# Reading an antibody interface through its substitutions

The target is a WXG100 family type VII secretion target from Streptomyces, possibly a single domain of the protein: MARRQREQADIEGMKASLLRLENVLGRTRQVTTSMRDQANTLGADWTGAAAGDFNAALNAWLDDCATVERQLEIVTERLRKSTGEHARALTGTGDGAGGPTEGKRTG

The starting design is an antibody Fv: VH: EVQLVESGGGLVKPGGSLKLSCAASGFTFSEYAMSWVRQSPEKRLEWVAEVRSDGSRTYYPDTLTGRFTISRDNAKNTLYLEMTSLRSEDTAMYYCASTAPDTDYWGQGTLVTVSA VL: DIVMTQSPSSLAVSVGEKVTMSCRSSQSLQDLFSPGYNLAWFQQKPGQSPKMLIYWASTRYSGVPDRFTGSGSGTDFTLTISSVQAEDLAVYYCKQFYRLITFGGGTKLEIK

Here is the predicted structure of the unmutated complex.
């Protein structure tokens, strides 16, 4: 009883974490899009060697941000899969019998 | 058992269009991000599209922007790839595959030949 | 895009020999959220779909024989087959999943 209630609470916690990760991803994308737009506006008004160096550095930084965003999406997808597997294992677990945890079957 | 079965390949002329399908079974399709990966006659593998498990986002390599559209229908357990403005360099075997780093689901592929 | 360079492009060995093949990336593949690397190795036998051998650079996929070992870090990765068998005739690909997905050009292994 207490163990199963804790496991169900863990699943709800995993679902809450998924929503927070999706929000972080959305906010990160909004910021990087806005910064890239502002950089383009600055580049239109500011030219020369110093402007070229700044734009290169800013674009390199924005590419790093996109990489972080992508890797957070990978984490989010893995958590979604694990949450579903955990939830199915809980509903398939009988008294003393383990439910299948199936993610590695080959076809 | 896990199965991915691609269909919709064939011979098309340059500038033509095709829509590929991939029927999935044996796993909870809606929990898996899915990709299309193609293999040229020279045996080079190229990832061409990915869609998140819930369909909310898609990804493409920079080299293929605008011509390919991935989508999924989780109610039908089906993945799609719509290809337009086809070129001879798009000739390849097109595989439906799972995306997650720890998962290795692949179909047998469907052949697309683009030739005048 | 992250460029993946494999070497050699082909090699031929006798059954029982050790084989080492290389995969180099244009930038580090160290995962931002774990100590692993975003690198996988695939085997493709003639007429078949690719099959995963190694993920996270060094973790063997389920059912993969112990003779296959992935190693390396940063930008330099190695697949080793400790004692090649006749059924290992294949093309071997590395794949990065650090940013989007790109494959290496492949290493063709032939058996003498």
């Amino acid at each position: 009883m207490a163990r199963r209630q804790r496991e169900q609470a863990d699943i709800e916690g995993m679902k809450a974490s998924l929503l927070r990760l999706e929000n972080v991803l959305g906010r990160t994308r909004q910021v990087t899009t806005s910064m890239r737009d502002q950089a383009n506006t600055l580049g239109a008004d500011w030219t020369g060697a110093a402007a070229g160096d700044f734009n290169a550095a800013l674009n390199a930084w924005l590419d790093d941000c996109a990489t972080v965003e992508r890797q957070l999406e990978i984490v989010t997808e893995r958590l979604r899969k694990s949450t579903g597997e955990h939830a199915r294992a809980l509903t398939g677990t009988g008294d003393g019998a383990g439910g299948p945890t199936e993610g590695k079957r080959t076809g | 058992e896990v199965q991915l079965v691609e269909s919709g390949g064939g011979l098309v002329k340059p500038g033509g269009s095709l829509k590929l399908s991939c029927a999935a079974s044996g796993f909870t399709f809606s929990e898996y991000a899915m990709s299309w990966v193609r293999q040229s006659p020279e045996k080079r593998l190229e990832w061409v599209a990915e869609v998140r498990s819930d369909g909310s986002r898609t990804y493409y390599p920079d080299t293929l922007t605008g011509r390919f559209t991935i989508s999924r229908d989780n109610a039908k357990n089906t993945l799609y790839l719509e290809m337009t403005s086809l070129r001879s360099e798009d000739t390849a075997m097109y595989y439906c595959a799972s995306t997650a780093p720890d998962t290795d689901y692949w179909g047998q592929g469907t052949l697309v030949t683009v030739s005048a | 895009d992250i460029v993946m360079t494999q070497s050699p492009s082909s090699l031929a060995v006798s059954v029982g020999e050790k084989v080492t093949m290389s995969c180099r990336s244009s930038q580090s593949l160290q995962d931002l959220f774990s100590p692993g690397y975003n690198l996988a190795w695939f085997q493709q036998k003639p007429g078949q779909s690719p099959k995963m051998l190694i993920y996270w650079a060094s973790t063997r996929y389920s059912g993969v024989p112990d003779r296959f070992t992935g190693s390396g870090s940063g930008t330099d990765f190695t697949l080793t087959i400790s004692s090649v068998q006749a059924e290992d005739l294949a093309v071997y690909y590395c794949k990065q999943f650090y940013r989007l997905i790109t494959f290496g050009g492949g290493t063709k292994l032939e058996i003498k």

Binder residues carry H: or L: for the heavy or light chain, numbered sequentially along each; unprefixed residues belong to the target. All structures and outcomes here are computed, and real binding may differ.

The Fv sits mainly along one highly charged helical stretch. The heavy chain forms salt bridges: H:Glu50 with Arg70, H:Arg52 with Glu22 and Glu77, H:Arg57 with Glu69, H:Asp102 with Lys81, and H:Glu31 with Arg88. The light chain gathers around Gln71, with L:Leu32, L:Phe33 and L:Tyr98 packing against it and its neighbours. This is our first working design, the one a round must beat.

## Round 1: H:T103L + L:D31I

What happens when polar residues in CDR-H3 and CDR-L1 turn hydrophobic? The pair is predicted to weaken binding. H:Thr103 hydrogen-bonds to Lys81, which a leucine side chain cannot do, while L:Asp31 only grazes Gln71. The variant has no reliable pose, so we cannot trace the damage, and the starting design stays.

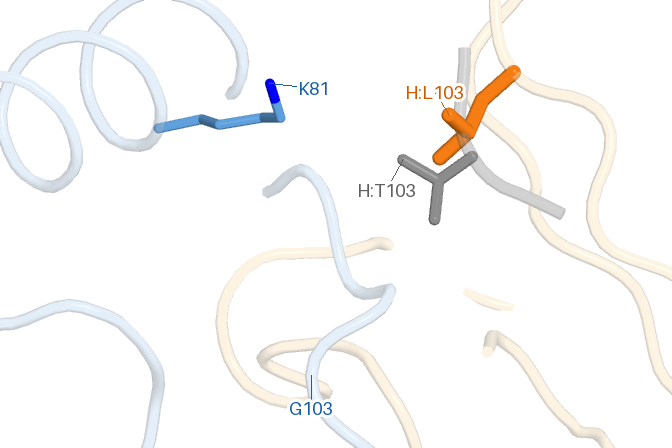
H:T103L near Lys81 and Gly103, with the old side chain gray, the new one orange and target residues blue. Here and below, any dashes link polar atoms that lie close in one sampled model; the discussion ignores those that don't recur across predictions.

## Round 2: L:L32H + L:F97Y

Does added polarity suit CDR-L1 and CDR-L3? Predicted binding is essentially unchanged, and neither substitution is kept. L:Leu32 packs against Val68 and Gln71, whereas histidine finds no lasting contact. Position L:97 stays peripheral with either ring. A new salt bridge from L:Arg99 to Asp64 may help offset the losses.

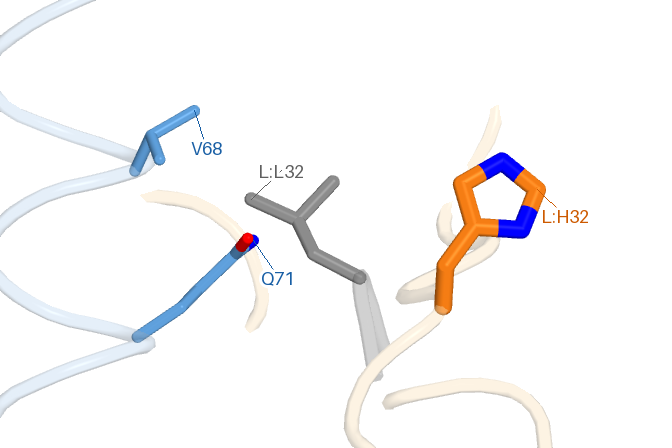
L:L32H beside Val68 and Gln71.

## Round 3: L:Y98L + L:R99Y

Can the CDR-L3 tyrosine move along by one place? The predicted effect is neutral, so the working design stands. L:Leu98 keeps the backbone hydrogen bond to Gln71 but gives up Thr67. L:Tyr99 covers Ala66, Thr67 and Arg70, where arginine reached only Thr67. That broader packing may balance two hydrogen bonds lost between CDR-L1 and Gln71.

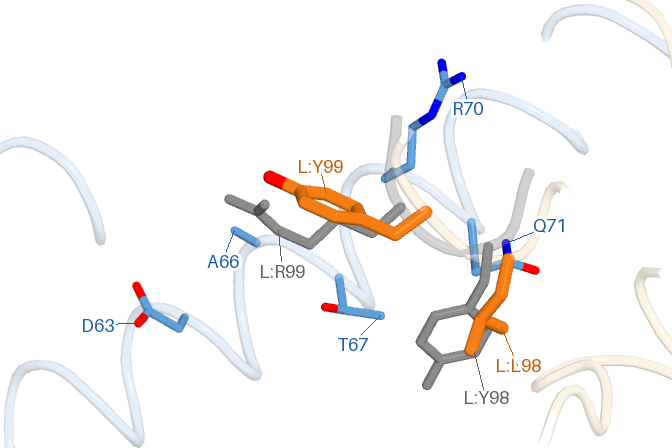
L:Y98L and L:R99Y with Ala66, Thr67, Arg70 and Gln71.

## Round 4: H:E31D + H:D54W

What of a shorter acid in CDR-H1 and a large ring in CDR-H2? This variant is predicted to bind better and becomes the working design. H:Asp31 preserves the salt bridge to Arg88. H:Asp54 sits uncomfortably near the equally negative Glu22; tryptophan instead packs against that residue and hydrogen-bonds to it. Trading repulsion for contact is a plausible explanation, though the pose also shifts and both substitutions arrive together.

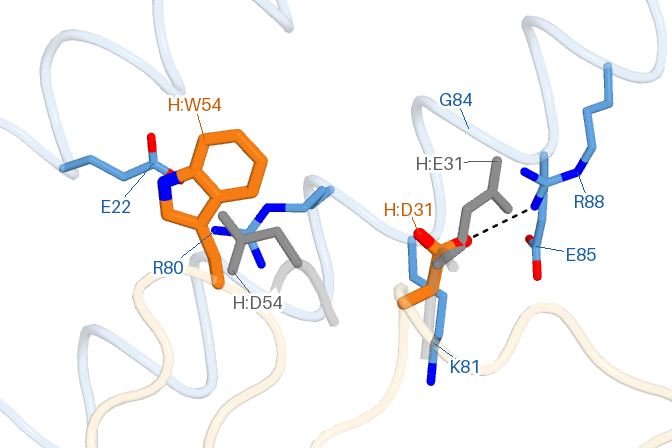
H:E31D and H:D54W with Glu22, Arg80, Lys81 and Arg88.

## Round 5: H:E50Y + H:R52L

Can CDR-H2 do without two of its charges? The predicted effect is strongly negative, and we discard the pair. H:Glu50 pairs with Arg70 and H:Arg52 with Glu77. Neither replacement can form a salt bridge, which may be why no convincing pose emerges.

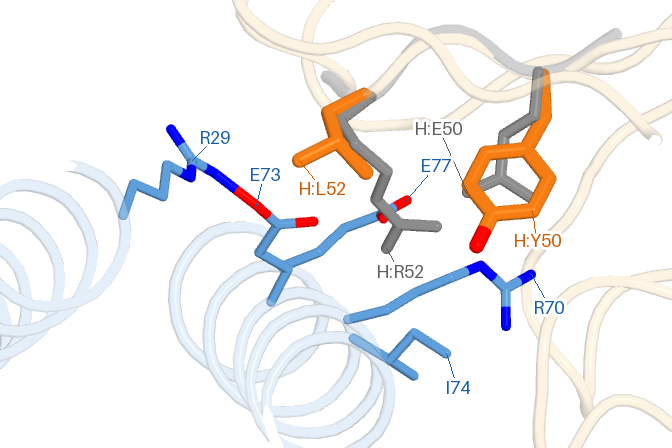
H:E50Y and H:R52L, laid onto the earlier pose, near Arg70, Glu73 and Glu77.

## Round 6: H:R57D + H:P101F

How about reversing a CDR-H2 charge while enlarging a CDR-H3 residue? The variant scores far below the working design in the prediction and is dropped. H:Arg57 lies against Arg29 and pairs with Glu69, which aspartate could repel. H:Pro101 rests on Ile74, and phenylalanine might crowd that spot or alter the loop. With the pose unresolved, both remain guesses.

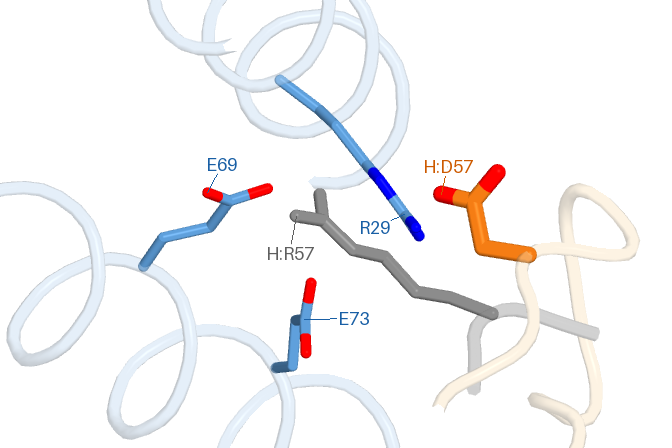
H:R57D among Arg29, Glu69 and Glu73.

## Round 7: L:N38D + L:R99Y

What if CDR-L1 gains an acid as CDR-L3 loses a base? Binding is predicted to weaken sharply, so nothing carries forward. L:Asn38 now only brushes Gln71, and L:Arg99 brushes Asp63 and Thr67; the variant cannot be placed reliably. Because L:R99Y was tolerated in round 3, suspicion falls on L:N38D, although the background differs too.

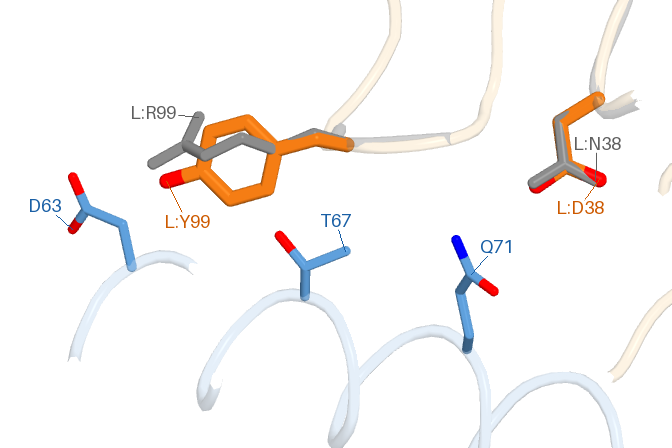
L:N38D and L:R99Y, laid onto the earlier pose, with Asp63, Thr67 and Gln71.

## Round 8: H:R57K + L:S34E

How does lysine in CDR-H2 fare alongside glutamate in CDR-L1? Together they are predicted to strengthen binding, and both join the working design. L:Ser34 has no stable contact, but the longer, negative glutamate packs against Val75 and forms a salt bridge with Arg78. H:Lys57 keeps the packing on Arg29, shedding both the close like-charge encounter there and the bridge to Glu69. Either change could contribute.

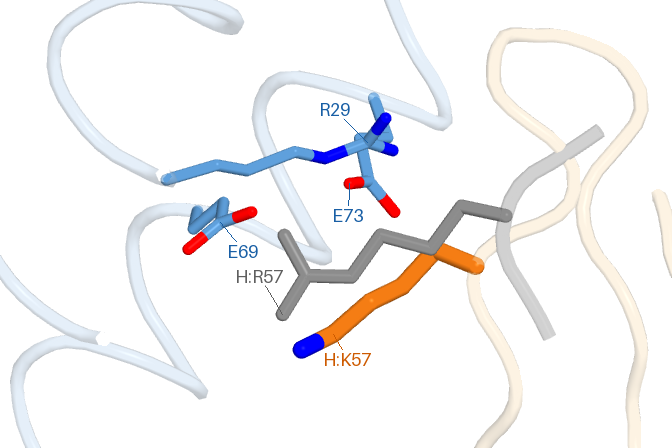
H:R57K with Arg29, Glu69 and Glu73.

## Round 9: H:G26L + L:D31Y

Is there room for bulk in CDR-H1 and CDR-L1? This pair is predicted to bind much worse and is set aside. Position H:26 makes no lasting contact either way. L:Tyr31 packs on Gln71, which aspartate only skims, while H:Trp54 loses Arg29. These contacts hardly explain so large a fall; replacing glycine may strain its loop.

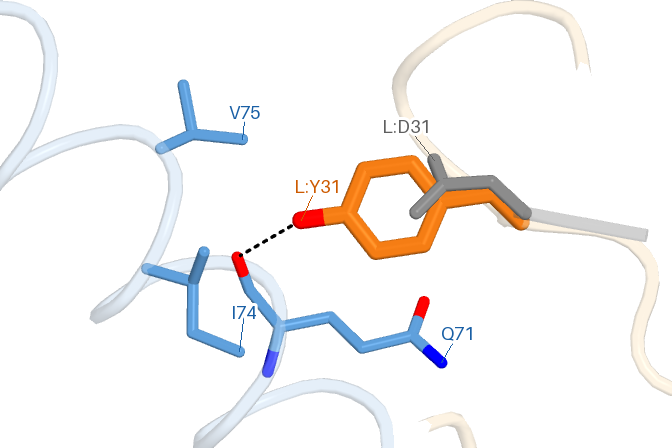
L:D31Y near Gln71, Ile74 and Val75.

## Round 10: H:Y32V + L:L100E

What follows from a smaller CDR-H1 residue and an acid in CDR-L3? A large predicted loss of binding follows, leaving the working design unchanged. H:Tyr32 lays its ring against Lys81, whereas valine merely grazes Glu77. L:Leu100 makes a backbone hydrogen bond to Arg70; in the shifted pose, glutamate scarcely reaches that arginine. An opposite charge nearby does not guarantee a salt bridge.

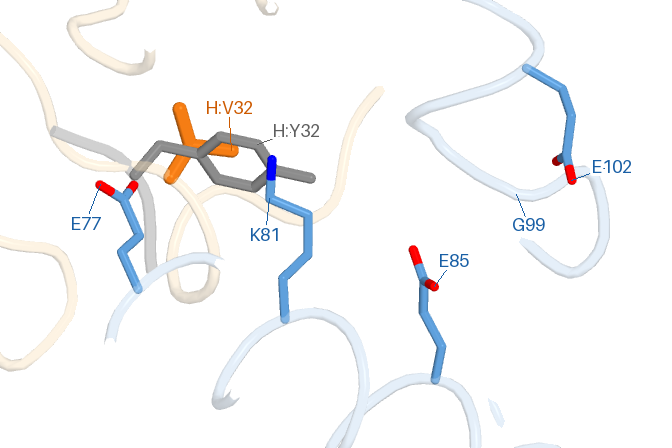
H:Y32V with Glu77, Lys81 and Glu85.

## Round 11: H:E50K + H:T103P

Will the interface take lysine in CDR-H2 and proline in CDR-H3? The predicted effect is heavily negative, and both are rejected. No dependable pose remains. Lysine would put a positive charge where H:Glu50 pairs with Arg70, and proline could distort the loop at H:103, now only loosely touching Lys81. As in round 5, losing that acid accompanies a steep fall.

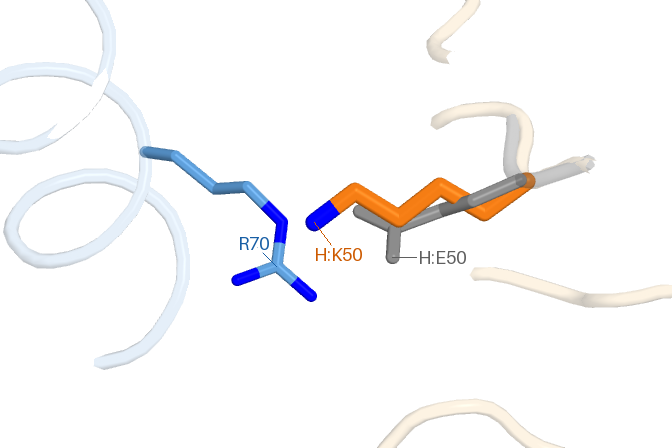
H:E50K, laid onto the earlier pose, beside Arg70.

## Round 12: H:W54D + L:Y98L

What if aspartate returns to CDR-H2, with leucine in CDR-L3? The variant is predicted to bind worse, so tryptophan and tyrosine stay. H:Trp54 spreads over Glu22, Leu25, Gly26, Arg29 and Arg80. In a shifted pose, aspartate gains a salt bridge to Arg80 but loses most of that packing and faces Glu22 again. L:Leu98 retains the tyrosine's contacts, making H:54 the likelier cause.

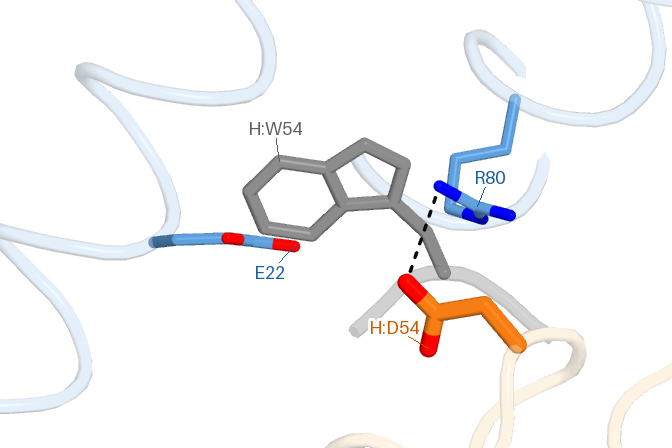
H:W54D with Glu22 and Arg80, the old binder laid onto the new pose.

## Round 13: L:D31S + L:Y98W

Would serine in CDR-L1 and a bigger ring in CDR-L3 help? They are predicted to weaken binding and are not adopted. L:Ser31 skims Gln71 as aspartate does, and L:Trp98 repeats the tyrosine's contacts with Thr67 and Gln71. The local contacts offer no explanation, although the pose moves and H:Ser53 loses a hydrogen bond to Glu77.

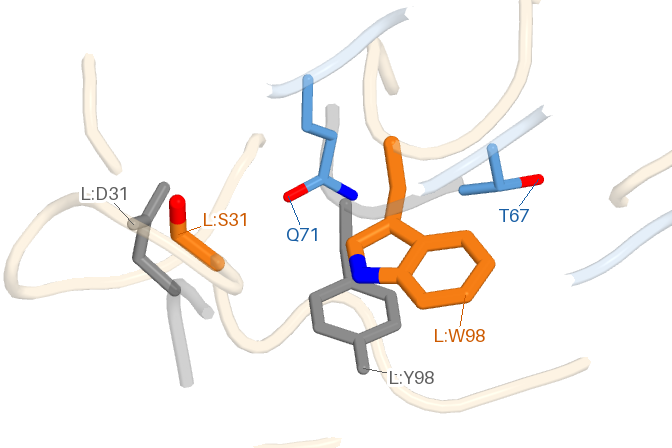
L:D31S and L:Y98W beside Thr67 and Gln71.

## Round 14: H:A100E + L:Y98L

What does an acid in CDR-H3 do when paired with that CDR-L3 leucine? The predicted effect is negative, and the working design holds. H:Ala100 sits lightly against Glu77 and Lys81; glutamate ends up near Glu77, where repulsion is likely. The pose shifts, H:Tyr32 leaves Lys81, and L:Leu98 keeps only its backbone bond to Gln71, so the cost may be shared.

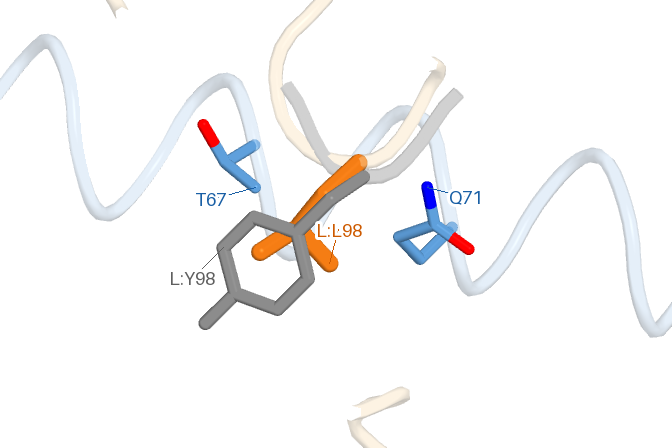
L:Y98L with Thr67 and Gln71.

## Round 15: H:D31F + L:L100G

How do phenylalanine in CDR-H1 and glycine in CDR-L3 fare? They are predicted to bind far worse, and we keep neither. H:Asp31 packs against Lys81, in a basic neighbourhood that probably suits an acid. Glycine could loosen the backbone through which L:Leu100 bonds to Arg70. The variant's placement is too uncertain to test either idea.

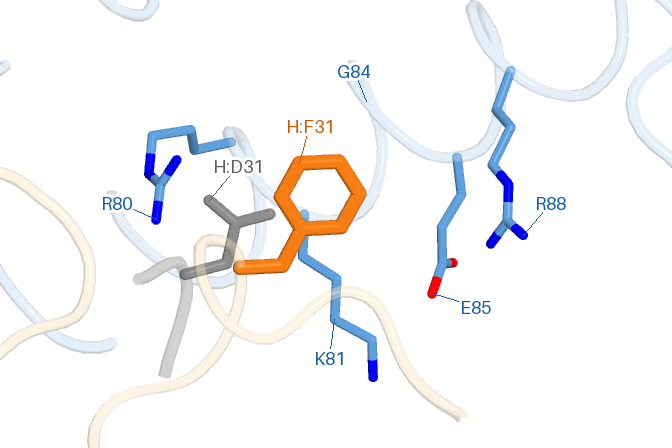
H:D31F among Arg80, Lys81, Glu85 and Arg88.

## Round 16: H:K57S + H:Y59H

What about two smaller polar residues in CDR-H2? The variant scores above the working design in the prediction and replaces it. H:Lys57 only packs on Arg29, while serine hydrogen-bonds to both Arg29 and Glu73. H:His59 keeps the tyrosine's contacts with Arg70 and Glu73 and adds packing and a hydrogen bond with Arg29. Both side chains can donate and accept hydrogen bonds, which plausibly suits this mixed-charge patch. The pose shifts, and H:Trp54 lets go of Arg29.

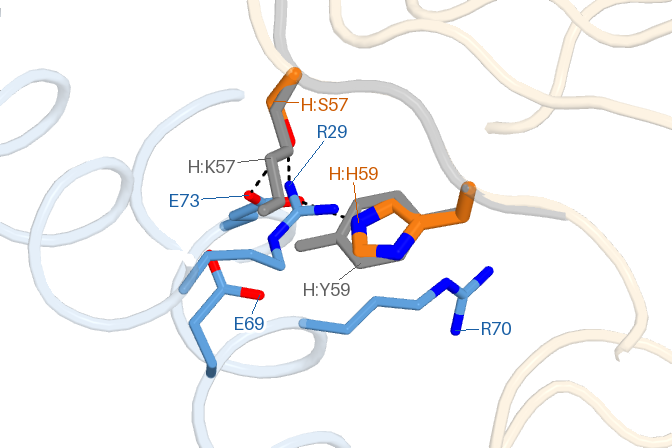
H:K57S and H:Y59H with Arg29, Arg70 and Glu73, the old binder laid onto the new pose.

## Round 17: H:S30G + H:R52E

What comes of glycine in CDR-H1 and a reversed charge in CDR-H2? Predicted binding weakens greatly, and the pair is dropped. H:Ser30 bonds to Arg80 through its backbone, a contact absent with glycine. H:Arg52 packs on Glu73 and pairs with Glu77. In the altered pose, glutamate finds Arg80 but sits close to Glu22 and Glu77, probably a poor exchange.

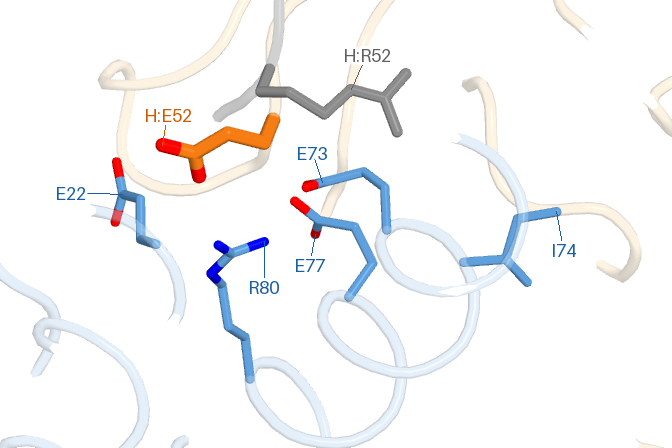
H:R52E among Glu22, Glu73, Glu77 and Arg80.

## What this target wants

The best design is the one from round 16: VH: EVQLVESGGGLVKPGGSLKLSCAASGFTFSDYAMSWVRQSPEKRLEWVAEVRSWGSSTHYPDTLTGRFTISRDNAKNTLYLEMTSLRSEDTAMYYCASTAPDTDYWGQGTLVTVSA VL: DIVMTQSPSSLAVSVGEKVTMSCRSSQSLQDLFEPGYNLAWFQQKPGQSPKMLIYWASTRYSGVPDRFTGSGSGTDFTLTISSVQAEDLAVYYCKQFYRLITFGGGTKLEIK

It carries H:E31D + H:D54W + H:R57S + H:Y59H + L:S34E. It is predicted to bind far better than the start, with a confidently modelled interface.

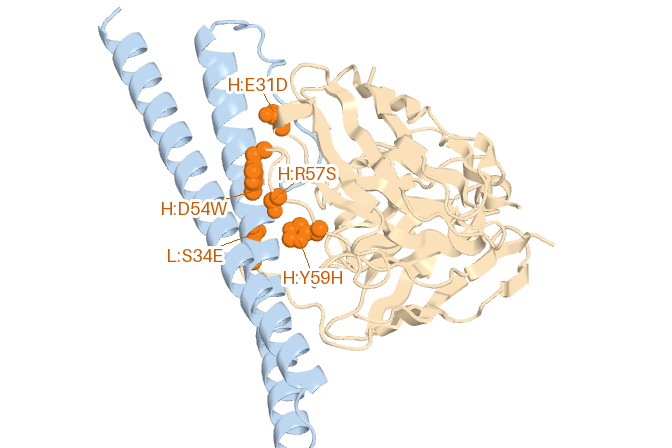
The final complex, target pale blue and binder pale orange, with side chains that differ from the start as orange spheres.

Since substitutions came in pairs, each position's role is an inference. The predictions favor matched charges along the helix: acids at H:50 for Arg70, H:31 for Arg88 and L:34 for Arg78, and arginine at H:52 for Glu77. They favor tryptophan at H:54, spanning Glu22 to Arg80, and compact hydrogen-bonding residues at H:57 and H:59, linking Arg29 and Glu73. Packing completes the interface, with H:Tyr32 on Lys81, H:Pro101 on Ile74, and L:Leu32, L:Phe33 and L:Tyr98 around Thr67 and Gln71, though L:32 and L:98 each tolerated a change in one round.

The predictions disfavor removing the charges at H:50 and H:52, or placing acids next to Glu22 and Glu77. They also counsel care with residues that seem idle: every variant that changed L:Asp31, L:Asn38 or H:Gly26 was predicted to bind worse.